Side-chain replacements in a minibinder against a stress-response A/B barrel protein

A helical proline, ringed by the binder's nonpolar side chains, was the most distinctive residue of the site. The target was a stress-response A/B barrel domain-containing protein from Pezizomycotina, and the binder was a 90-residue helical minibinder. All structures and binding effects described here were computed, not measured.

Target sequence: MPIQRITYFKVIDDGHFATLFDAYRTLKKDNQKDGKPYILEISGYQPIPDARNQGYNFVSMSKFKDLEDMKFYDNECPAHGALKALNVGKVDPPVMTTYFEVP

Starting binder sequence: SGGAYLGALSEEEFEAFMRELAEGAAEWLRKAQRRFSSPEKRRRLERALLRISLRLIALLVPPERREAARRIMREQFGEEFAEVEEEMAR

Co-folded model of the target and the binder:
Amino acid sequence: MPIQRITYFKVIDDGHFATLFDAYRTLKKDNQKDGKPYILEISGYQPIPDARNQGYNFVSMSKFKDLEDMKFYDNECPAHGALKALNVGKVDPPVMTTYFEVP
Amino acid sequence: SGGAYLGALSEEEFEAFMRELAEGAAEWLRKAQRRFSSPEKRRRLERALLRISLRLIALLVPPERREAARRIMREQFGEEFAEVEEEMAR
């Protein structure tokens, strides 16, 4: 069953959005599991400003074939690791992540 | 673009950005490597991270700052990074 994942960030440095968009494009091209791309969909977005956003100002949307691939993304994916490193010192906690089954 | 943003930082700000990135990558790698007992798999994971990092440097870092970025990464990851640099330069 495919897994849709959504992660919300509180980015504290306005200049960082440009680096994030570039990094998500790289991740889309360069994600690999066993030498093959495995992420079905991945993109970053800035939400339209709204008081209900509660300070969250960047959104990662990703889709995986199954829960196993999503857990690989979390724990073992070097492209995701590089992306996490890029965010050190650039986001306020908490990061909010949800994931669920989709058709 | 990310290149324009990083190019606009002061030298001190840029080096701080690169050191945080390198340290964060090293921390991620230590955590990820704990999942594997195989030295070969740990090294494979490290090298995959370093290849992605070099591609990000080429994308995000303006040409005049790339050597400083590579130096900082080399300080963090040592000979393994130097080997990956050489492989990707071919």

At the start, binder helices 2 and 3 flanked that proline, target Pro78. Helix 2 ran along the target from Asn75 to Lys90, helix 3 also covered target Thr19 to Asp30, and helix 1 reached target Asp13 and Asp22. Each variant carried replacements in the incumbent, the best binder design up to that point.

(1) The modelled interface after L6S+L59H was plausibly far less stable than that of the starting design. In helix 3, binder Leu59 had rested against target Asp22, whereas histidine only grazed target Thr26. Binder Ser6 lost the leucine's faint contact with target Thr19, and helix 1 lost its hydrogen bonds to target Asp13 and Asp22. Either replacement may have loosened this end of the site.

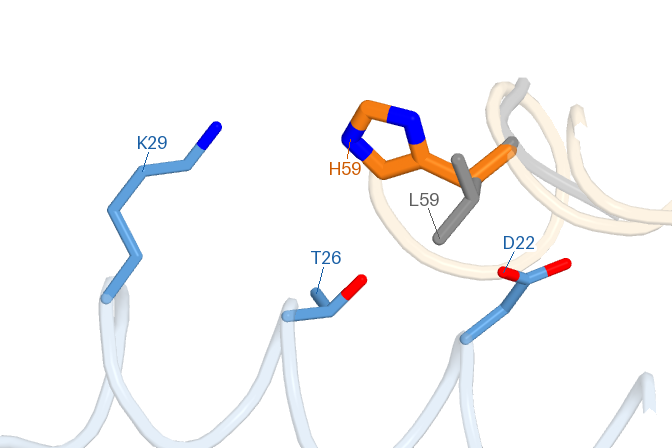
L59H, with the old side chain in gray, the new one in orange and target Asp22, Thr26 and Lys29 in blue. The close-ups each come from a single predicted structure, whose polar contacts are dashed; the text goes by what most predictions agree on, which may be fewer bonds.

(2) With L49R+R55D+L59V, predicted binding became much worse. Binder Arg55 had formed a salt bridge with target Asp30, and aspartate put a like charge there instead. Binder Arg49 spread over target Pro78, Gly81 and Ala82, bringing charge to a nonpolar patch where leucine had met Ala82. Both changes were possible liabilities, while binder Val59 preserved the contact with target Asp22.

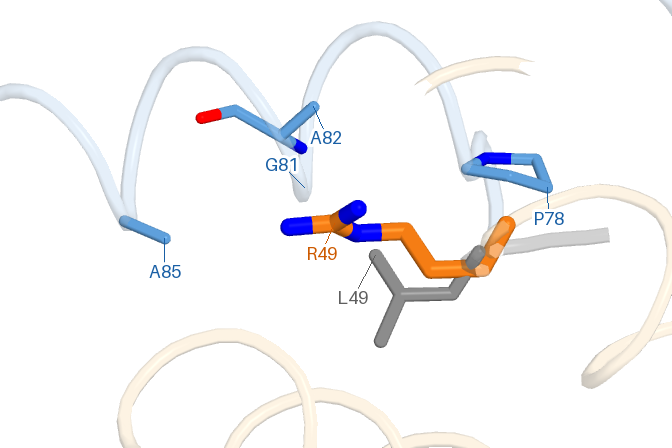
L49R beside target Pro78, Gly81, Ala82 and Ala85.

(3) Against the target, the Y5Q+E20K form was predicted to perform far worse than the incumbent. Binder Tyr5 had hydrogen-bonded to target Asp13 and lain against Gly15 and Thr19, while binder Glu20 had skimmed target Ala85, Val88 and Gly89. The variant could not be placed reliably, so any cost of losing the ring or reversing the charge remained conjecture.

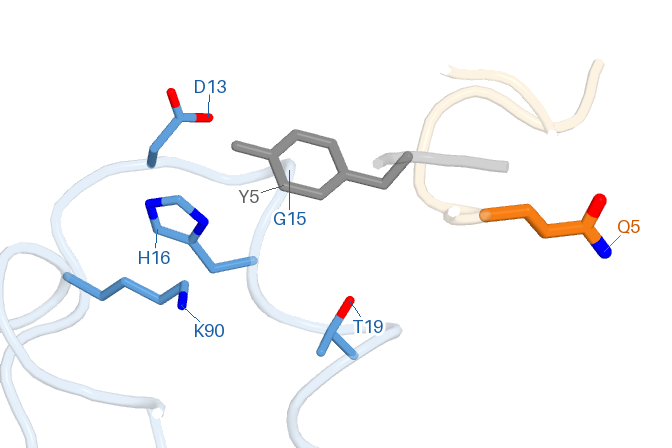
Y5Q with target Asp13, Gly15, His16, Thr19 and Lys90.

(4) Of the incumbent and the F17I+L56K variant, the better predicted binder was the incumbent, by a wide margin. Binder Phe17 had covered target Leu86 and Lys90, and binder Leu56 had sat against target Ala23 and Thr26. No dependable arrangement emerged for the variant. Burying a lysine could have been costly, as could giving up the broad phenyl ring.

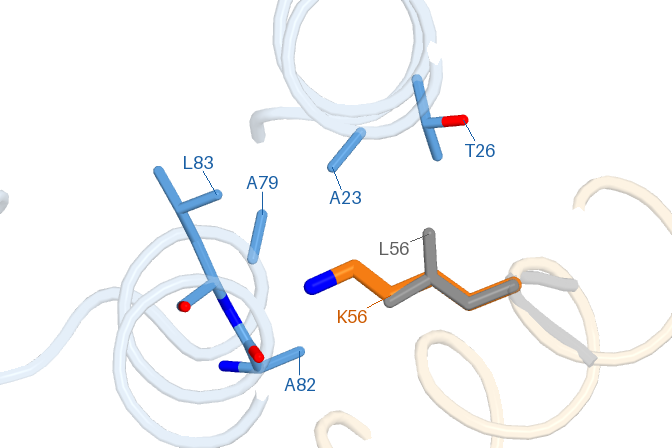
L56K overlaid on the earlier design's pose, with target Ala23, Thr26, Ala79, Ala82 and Leu83.

(5) Introduced into the incumbent, G24M+I52R produced a large loss in predicted binding. Binder Gly24 had scarcely reached target Ala85 and Val88, and binder Ile52 had fitted against target Pro78 and Ala79. A long, charged arginine may have suited those small nonpolar neighbours poorly, but the variant's placement was too uncertain to show this.

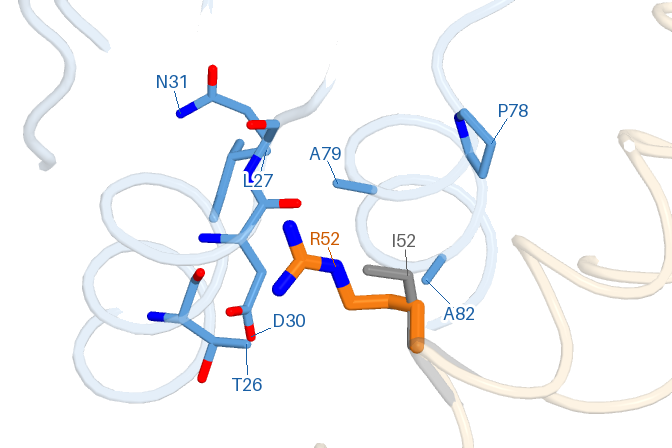
I52R overlaid on the earlier design's pose, with target Thr26, Asp30, Pro78, Ala79 and Ala82.

(6) The R35S+I52L variant was predicted to be a far worse binder than the incumbent. Serine could not reproduce the salt bridge from binder Arg35 to target Glu76, and had less reach toward target Asn75. Leucine kept binder position 52 nonpolar but moved its branch point. The lost charge seemed the likelier cause, although no trustworthy complex was obtained.

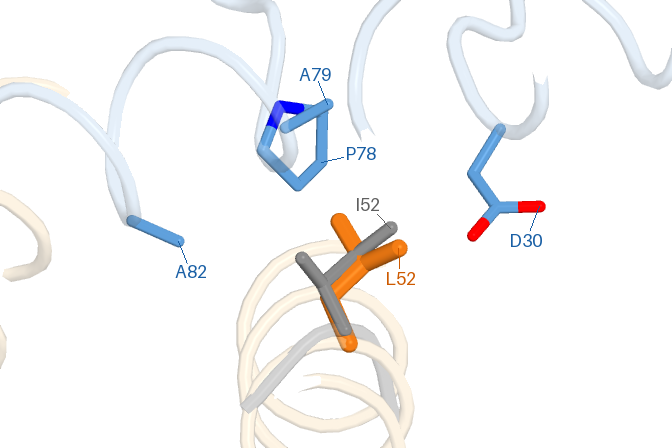
I52L overlaid on the earlier design's pose, with target Asp30, Pro78, Ala79 and Ala82.

(7) The modelled interface after L6M+L59R was plausibly more stable. Where binder Leu59 had leaned on target Asp22, arginine hydrogen-bonded to target Thr26 and formed a salt bridge with target Asp30, apparently outweighing the like charge of nearby target Lys29. Binder Met6, like the leucine before it, only brushed target Thr19. The contacts pointed to the arginine without isolating it, and both replacements were carried forward.

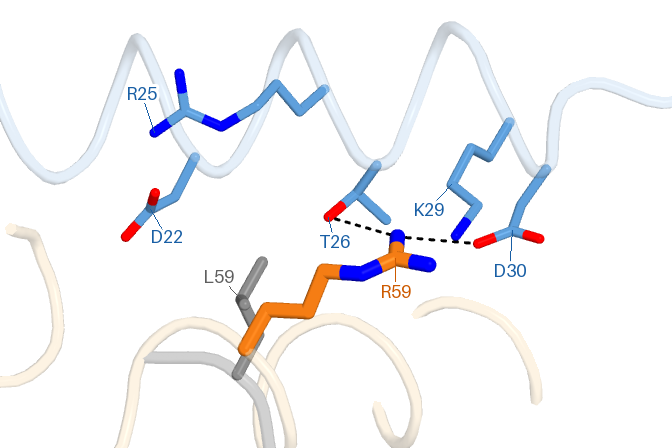
L59R among target Asp22, Arg25, Thr26, Lys29 and Asp30.

(8) When it came to E20Q+L21W, predicted binding improved. In helix 2, binder Trp21 kept the leucine's contacts with target Ala85 and Leu86 and added a hydrogen bond to the backbone of target Ala82. An indole offers both a nonpolar face and a hydrogen-bond donor, which probably suited this spot. Binder Gln20 lay against target Val88, as glutamate had. The pair entered the incumbent together.

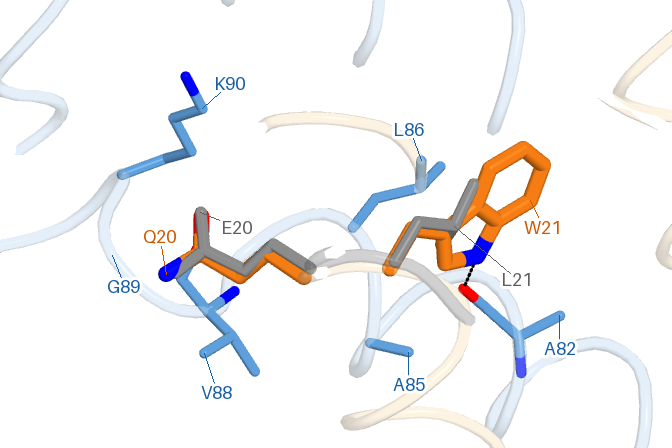
E20Q+L21W with target Ala82, Ala85, Leu86, Val88 and Lys90.

(9) The G24Y+I52V+L60Y form was expected to perform worse against the target than the incumbent. Binder Tyr24 gained packing against target Lys84, Ala85 and Val88, and binder Tyr60 kept the leucine's partners while hydrogen-bonding to the backbone of target Asp22. Binder Val52 traded target Asp30 and Pro78 for Ala82. Elsewhere, binder Tyr5 lost target Asp13 and Gly15, and binder Phe17 lost target Lys90, suggesting that the added bulk displaced existing contacts.

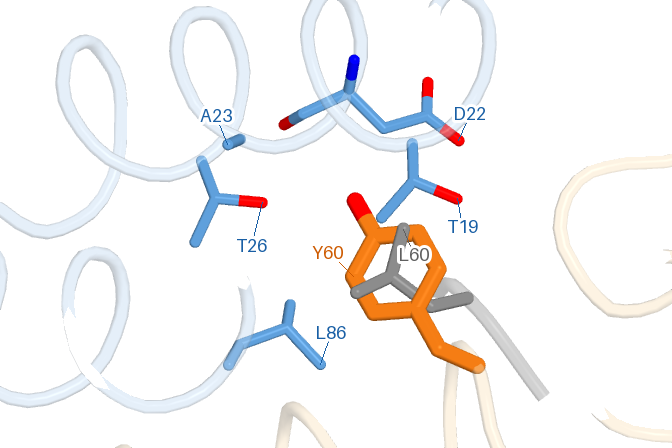
L60Y beside target Thr19, Asp22, Ala23, Thr26 and Leu86.

(10) Between the incumbent and the W21K+L45I+R55V variant, the predictions strongly preferred the incumbent. Binder Lys21 hydrogen-bonded to the backbone of target Leu86 and Val88 but gave up the tryptophan's hold on target Ala82 and Ala85. Binder residue 45 shifted from target Pro78 to Glu76, and binder Val55 could form no salt bridge with target Asp30. Binder Phe17 also left target Leu86, so thinner nonpolar packing may have contributed.

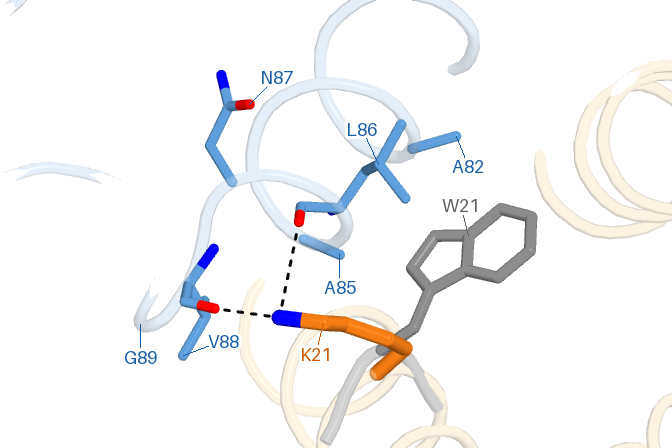
W21K with target Ala82, Ala85, Leu86 and Val88.

(11) Placed in the incumbent, I52V+R55A produced essentially no net change in computed binding and was not retained. Binder Val52 kept only target Ala79 among the isoleucine's partners, and binder Ala55 lost the salt bridge to target Asp30, while binder Leu56 gained target Ala82. That bridge thus appeared dispensable here, perhaps because binder Arg59 still paired with the same aspartate.

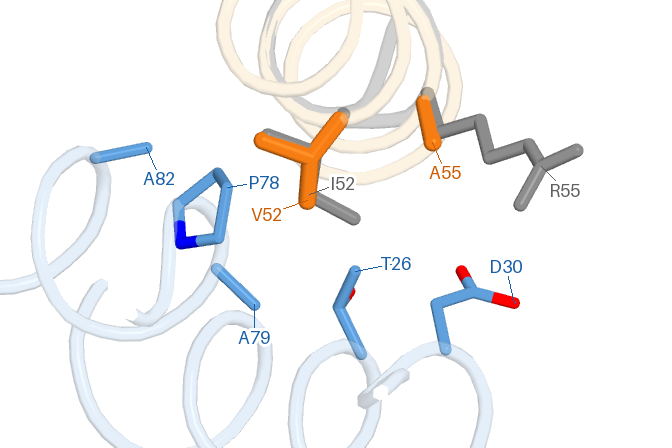
I52V+R55A with target Thr26, Asp30, Pro78, Ala79 and Ala82.

(12) The G2W+L60N variant was a worse predicted binder than the incumbent. Binder Trp2 kept the backbone hydrogen bond to target Asp22, added a hydrogen bond to target Thr19 and covered target Thr19, Asp22 and Leu86. Binder Leu60 had occupied that same patch, whereas asparagine hardly reached Asp22. The new contacts from helix 1 apparently did not make up for the leucine.

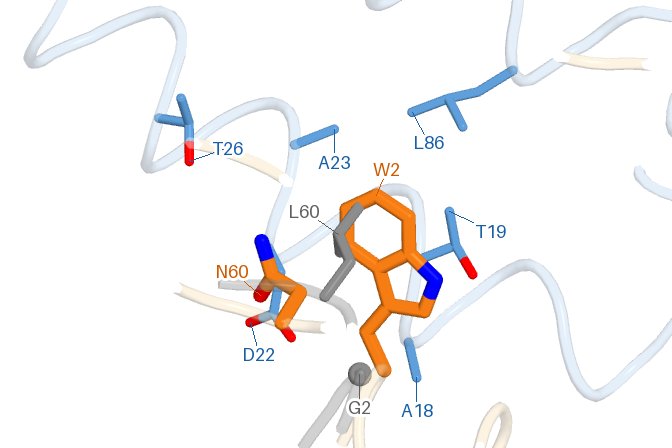
G2W+L60N near target Thr19, Asp22, Ala23 and Leu86.

(13) The modelled interface after G2H+Y5H was plausibly about as stable as before, and the incumbent stood. Binder His2 lost the glycine's backbone hydrogen bond to target Asp22. Binder His5 stayed against target Gly15 and hydrogen-bonded to its backbone, in place of the tyrosine's bond to target Asp13. Another polar ring therefore seemed acceptable at binder position 5.

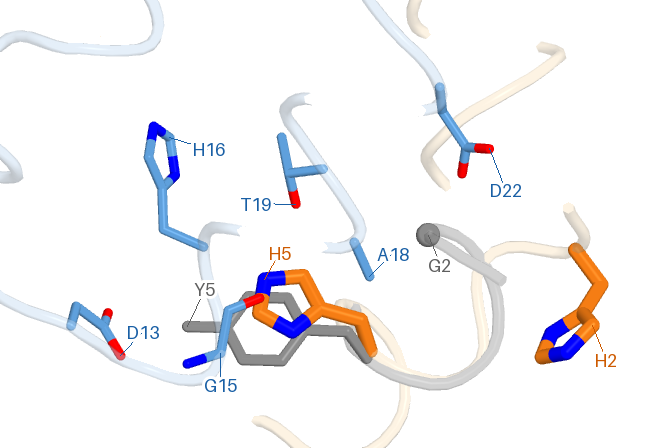
G2H+Y5H with target Asp13, Gly15, His16, Thr19 and Asp22.

(14) With Q20E+I52S+S53I, predicted binding got better. The restored binder Glu20 stayed against target Val88 and now formed a salt bridge with target Lys90. Binder Ser52 kept target Ala79 but released Asp30 and Pro78, while binder Ile53, like the serine, only grazed target Ala82. Binder Leu56 also gained contact with that alanine. The charge pair was a reasonable explanation, but it was not tested alone, and all three replacements were carried forward.

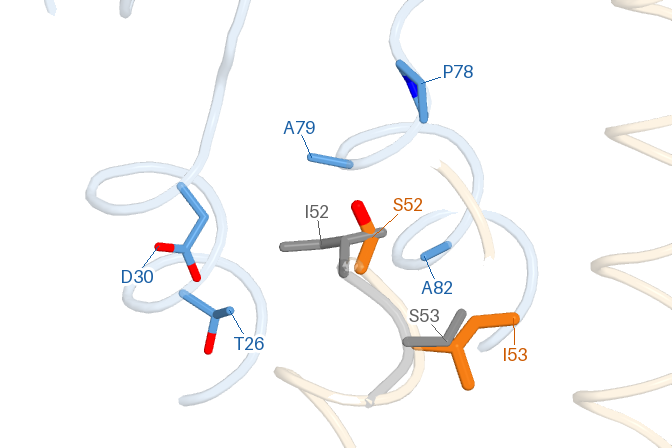
I52S+S53I with target Thr26, Asp30, Pro78, Ala79 and Ala82.

(15) Against the target, the F17T+L60E form was computed to perform far worse than the incumbent. Binder Thr17 lost the phenylalanine's contact with target Leu86 and barely reached target Lys90. Binder Glu60 also left target Leu86 and set a negative charge beside target Asp22. Uncovering the target leucine and introducing repulsion may both have contributed.

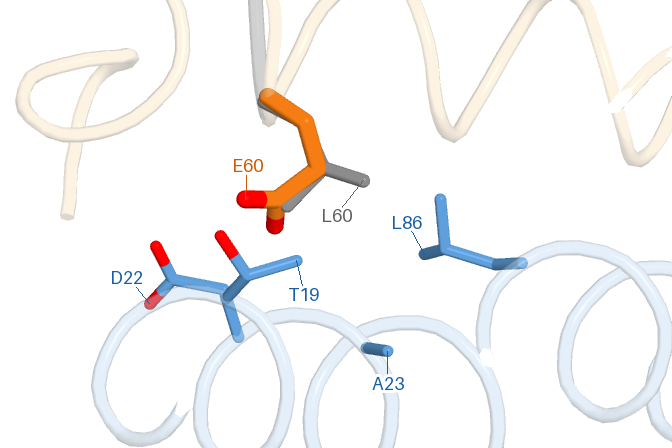
L60E beside target Thr19, Asp22, Ala23 and Leu86.

(16) Of the incumbent and the W28V+R35L variant, the incumbent was by far the better predicted binder. Binder Trp28 had spanned target Glu76, Cys77, Pro78 and Gly81, whereas valine met target Gly81, Lys84 and Ala85. Binder Leu35 still touched target Asn75 but could not pair with target Glu76. Binder Leu45 also lost target Pro78, consistent with a loosened grip around the proline.

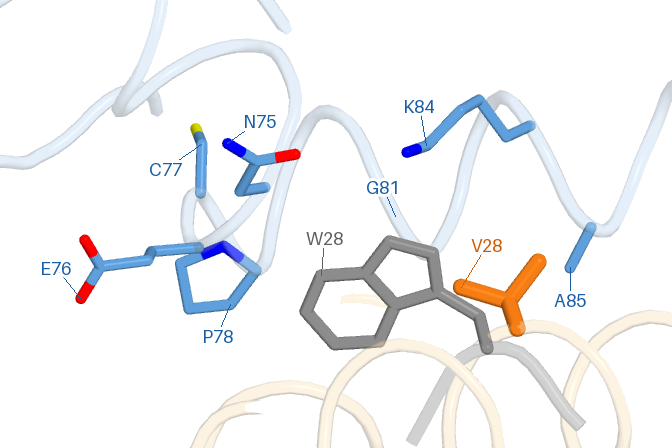
W28V with target Glu76, Cys77, Pro78, Gly81, Lys84 and Ala85.

(17) Introduced into the incumbent, L49E+R59I produced a steep loss in expected binding. Binder Leu49 had covered target Pro78 and Ala82, whose side chains offer a carboxylate no partner. Isoleucine could not maintain the salt bridge from binder Arg59 to target Asp30. The variant had no well-defined position on the target, so both explanations rested on the old contacts.

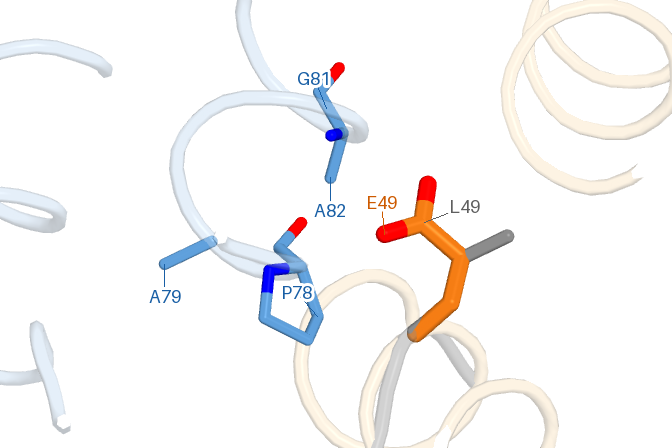
L49E overlaid on the earlier design's pose, with target Pro78, Ala79, Gly81 and Ala82.

(18) The R35A+L49E variant was predicted to be a much worse binder than the incumbent. Alanine removed the binder charge that had paired with target Glu76, and glutamate again replaced the leucine facing target Pro78 and Ala82. The bound arrangement remained uncertain. The repeated loss cast suspicion on L49E, although each time its companion replacement had also removed a salt bridge.

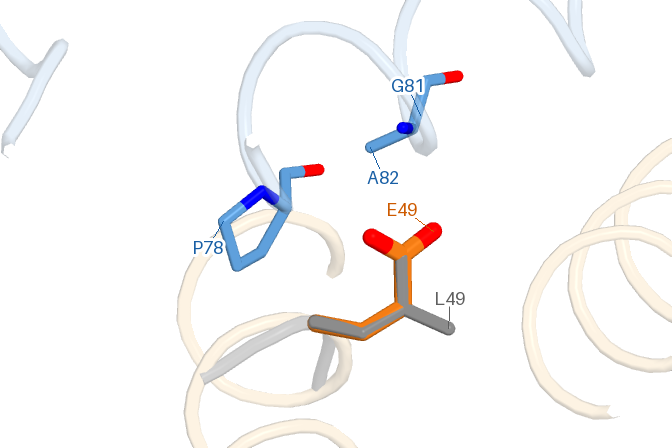
L49E overlaid on the earlier design's pose, with target Pro78, Gly81 and Ala82.

The best design overall was variant 14, which differed from the start by L6M+L21W+I52S+S53I+L59R. It ranked far above the starting design in predicted binding, and its interface was modelled with confidence.

Final binder sequence: SGGAYMGALSEEEFEAFMREWAEGAAEWLRKAQRRFSSPEKRRRLERALLRSILRLIARLVPPERREAARRIMREQFGEEFAEVEEEMAR

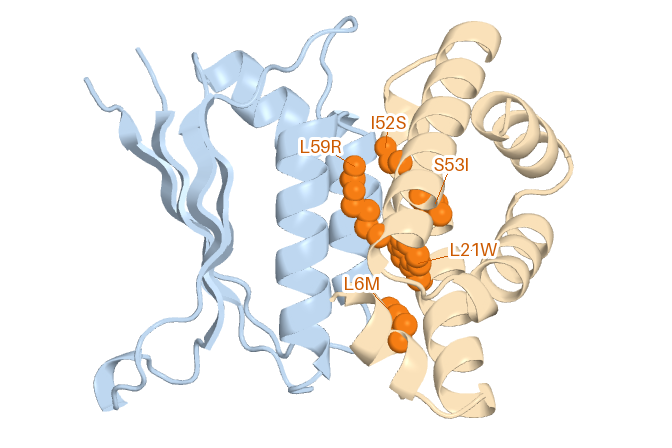
The whole final complex, with the target in pale blue, the binder in pale orange and side chains that differ from the start as orange spheres.

The predictions favored a nonpolar centre with complementary charges at its edges, although the role of each position was inferred from combined replacements. Binder Trp28, Leu45, Ala48 and Leu49 enclosed target Pro78, and binder Phe17, Trp21 and Leu60 covered target Leu86, with Trp21 also hydrogen-bonding to the target backbone. Binder Leu56 lay between target Ala23, Thr26 and Ala82. Around this centre, the favored charges were binder Arg35 against target Glu76, binder Arg59 against target Asp30 and binder Glu20 against target Lys90.

Elsewhere on the binder, the predictions accepted a polar ring at position 5, a small side chain at 52 and, with Arg59 present, alanine at 55. They disfavored variants that put charge at binder positions 21, 49, 52, 56 or 60, set an acid beside target Asp22 or Asp30, removed binder Arg35, or shrank binder Phe17 or Trp28. Extra contacts from bulky side chains at binder positions 2 and 24 brought no predicted gain in variants that also gave up Leu60.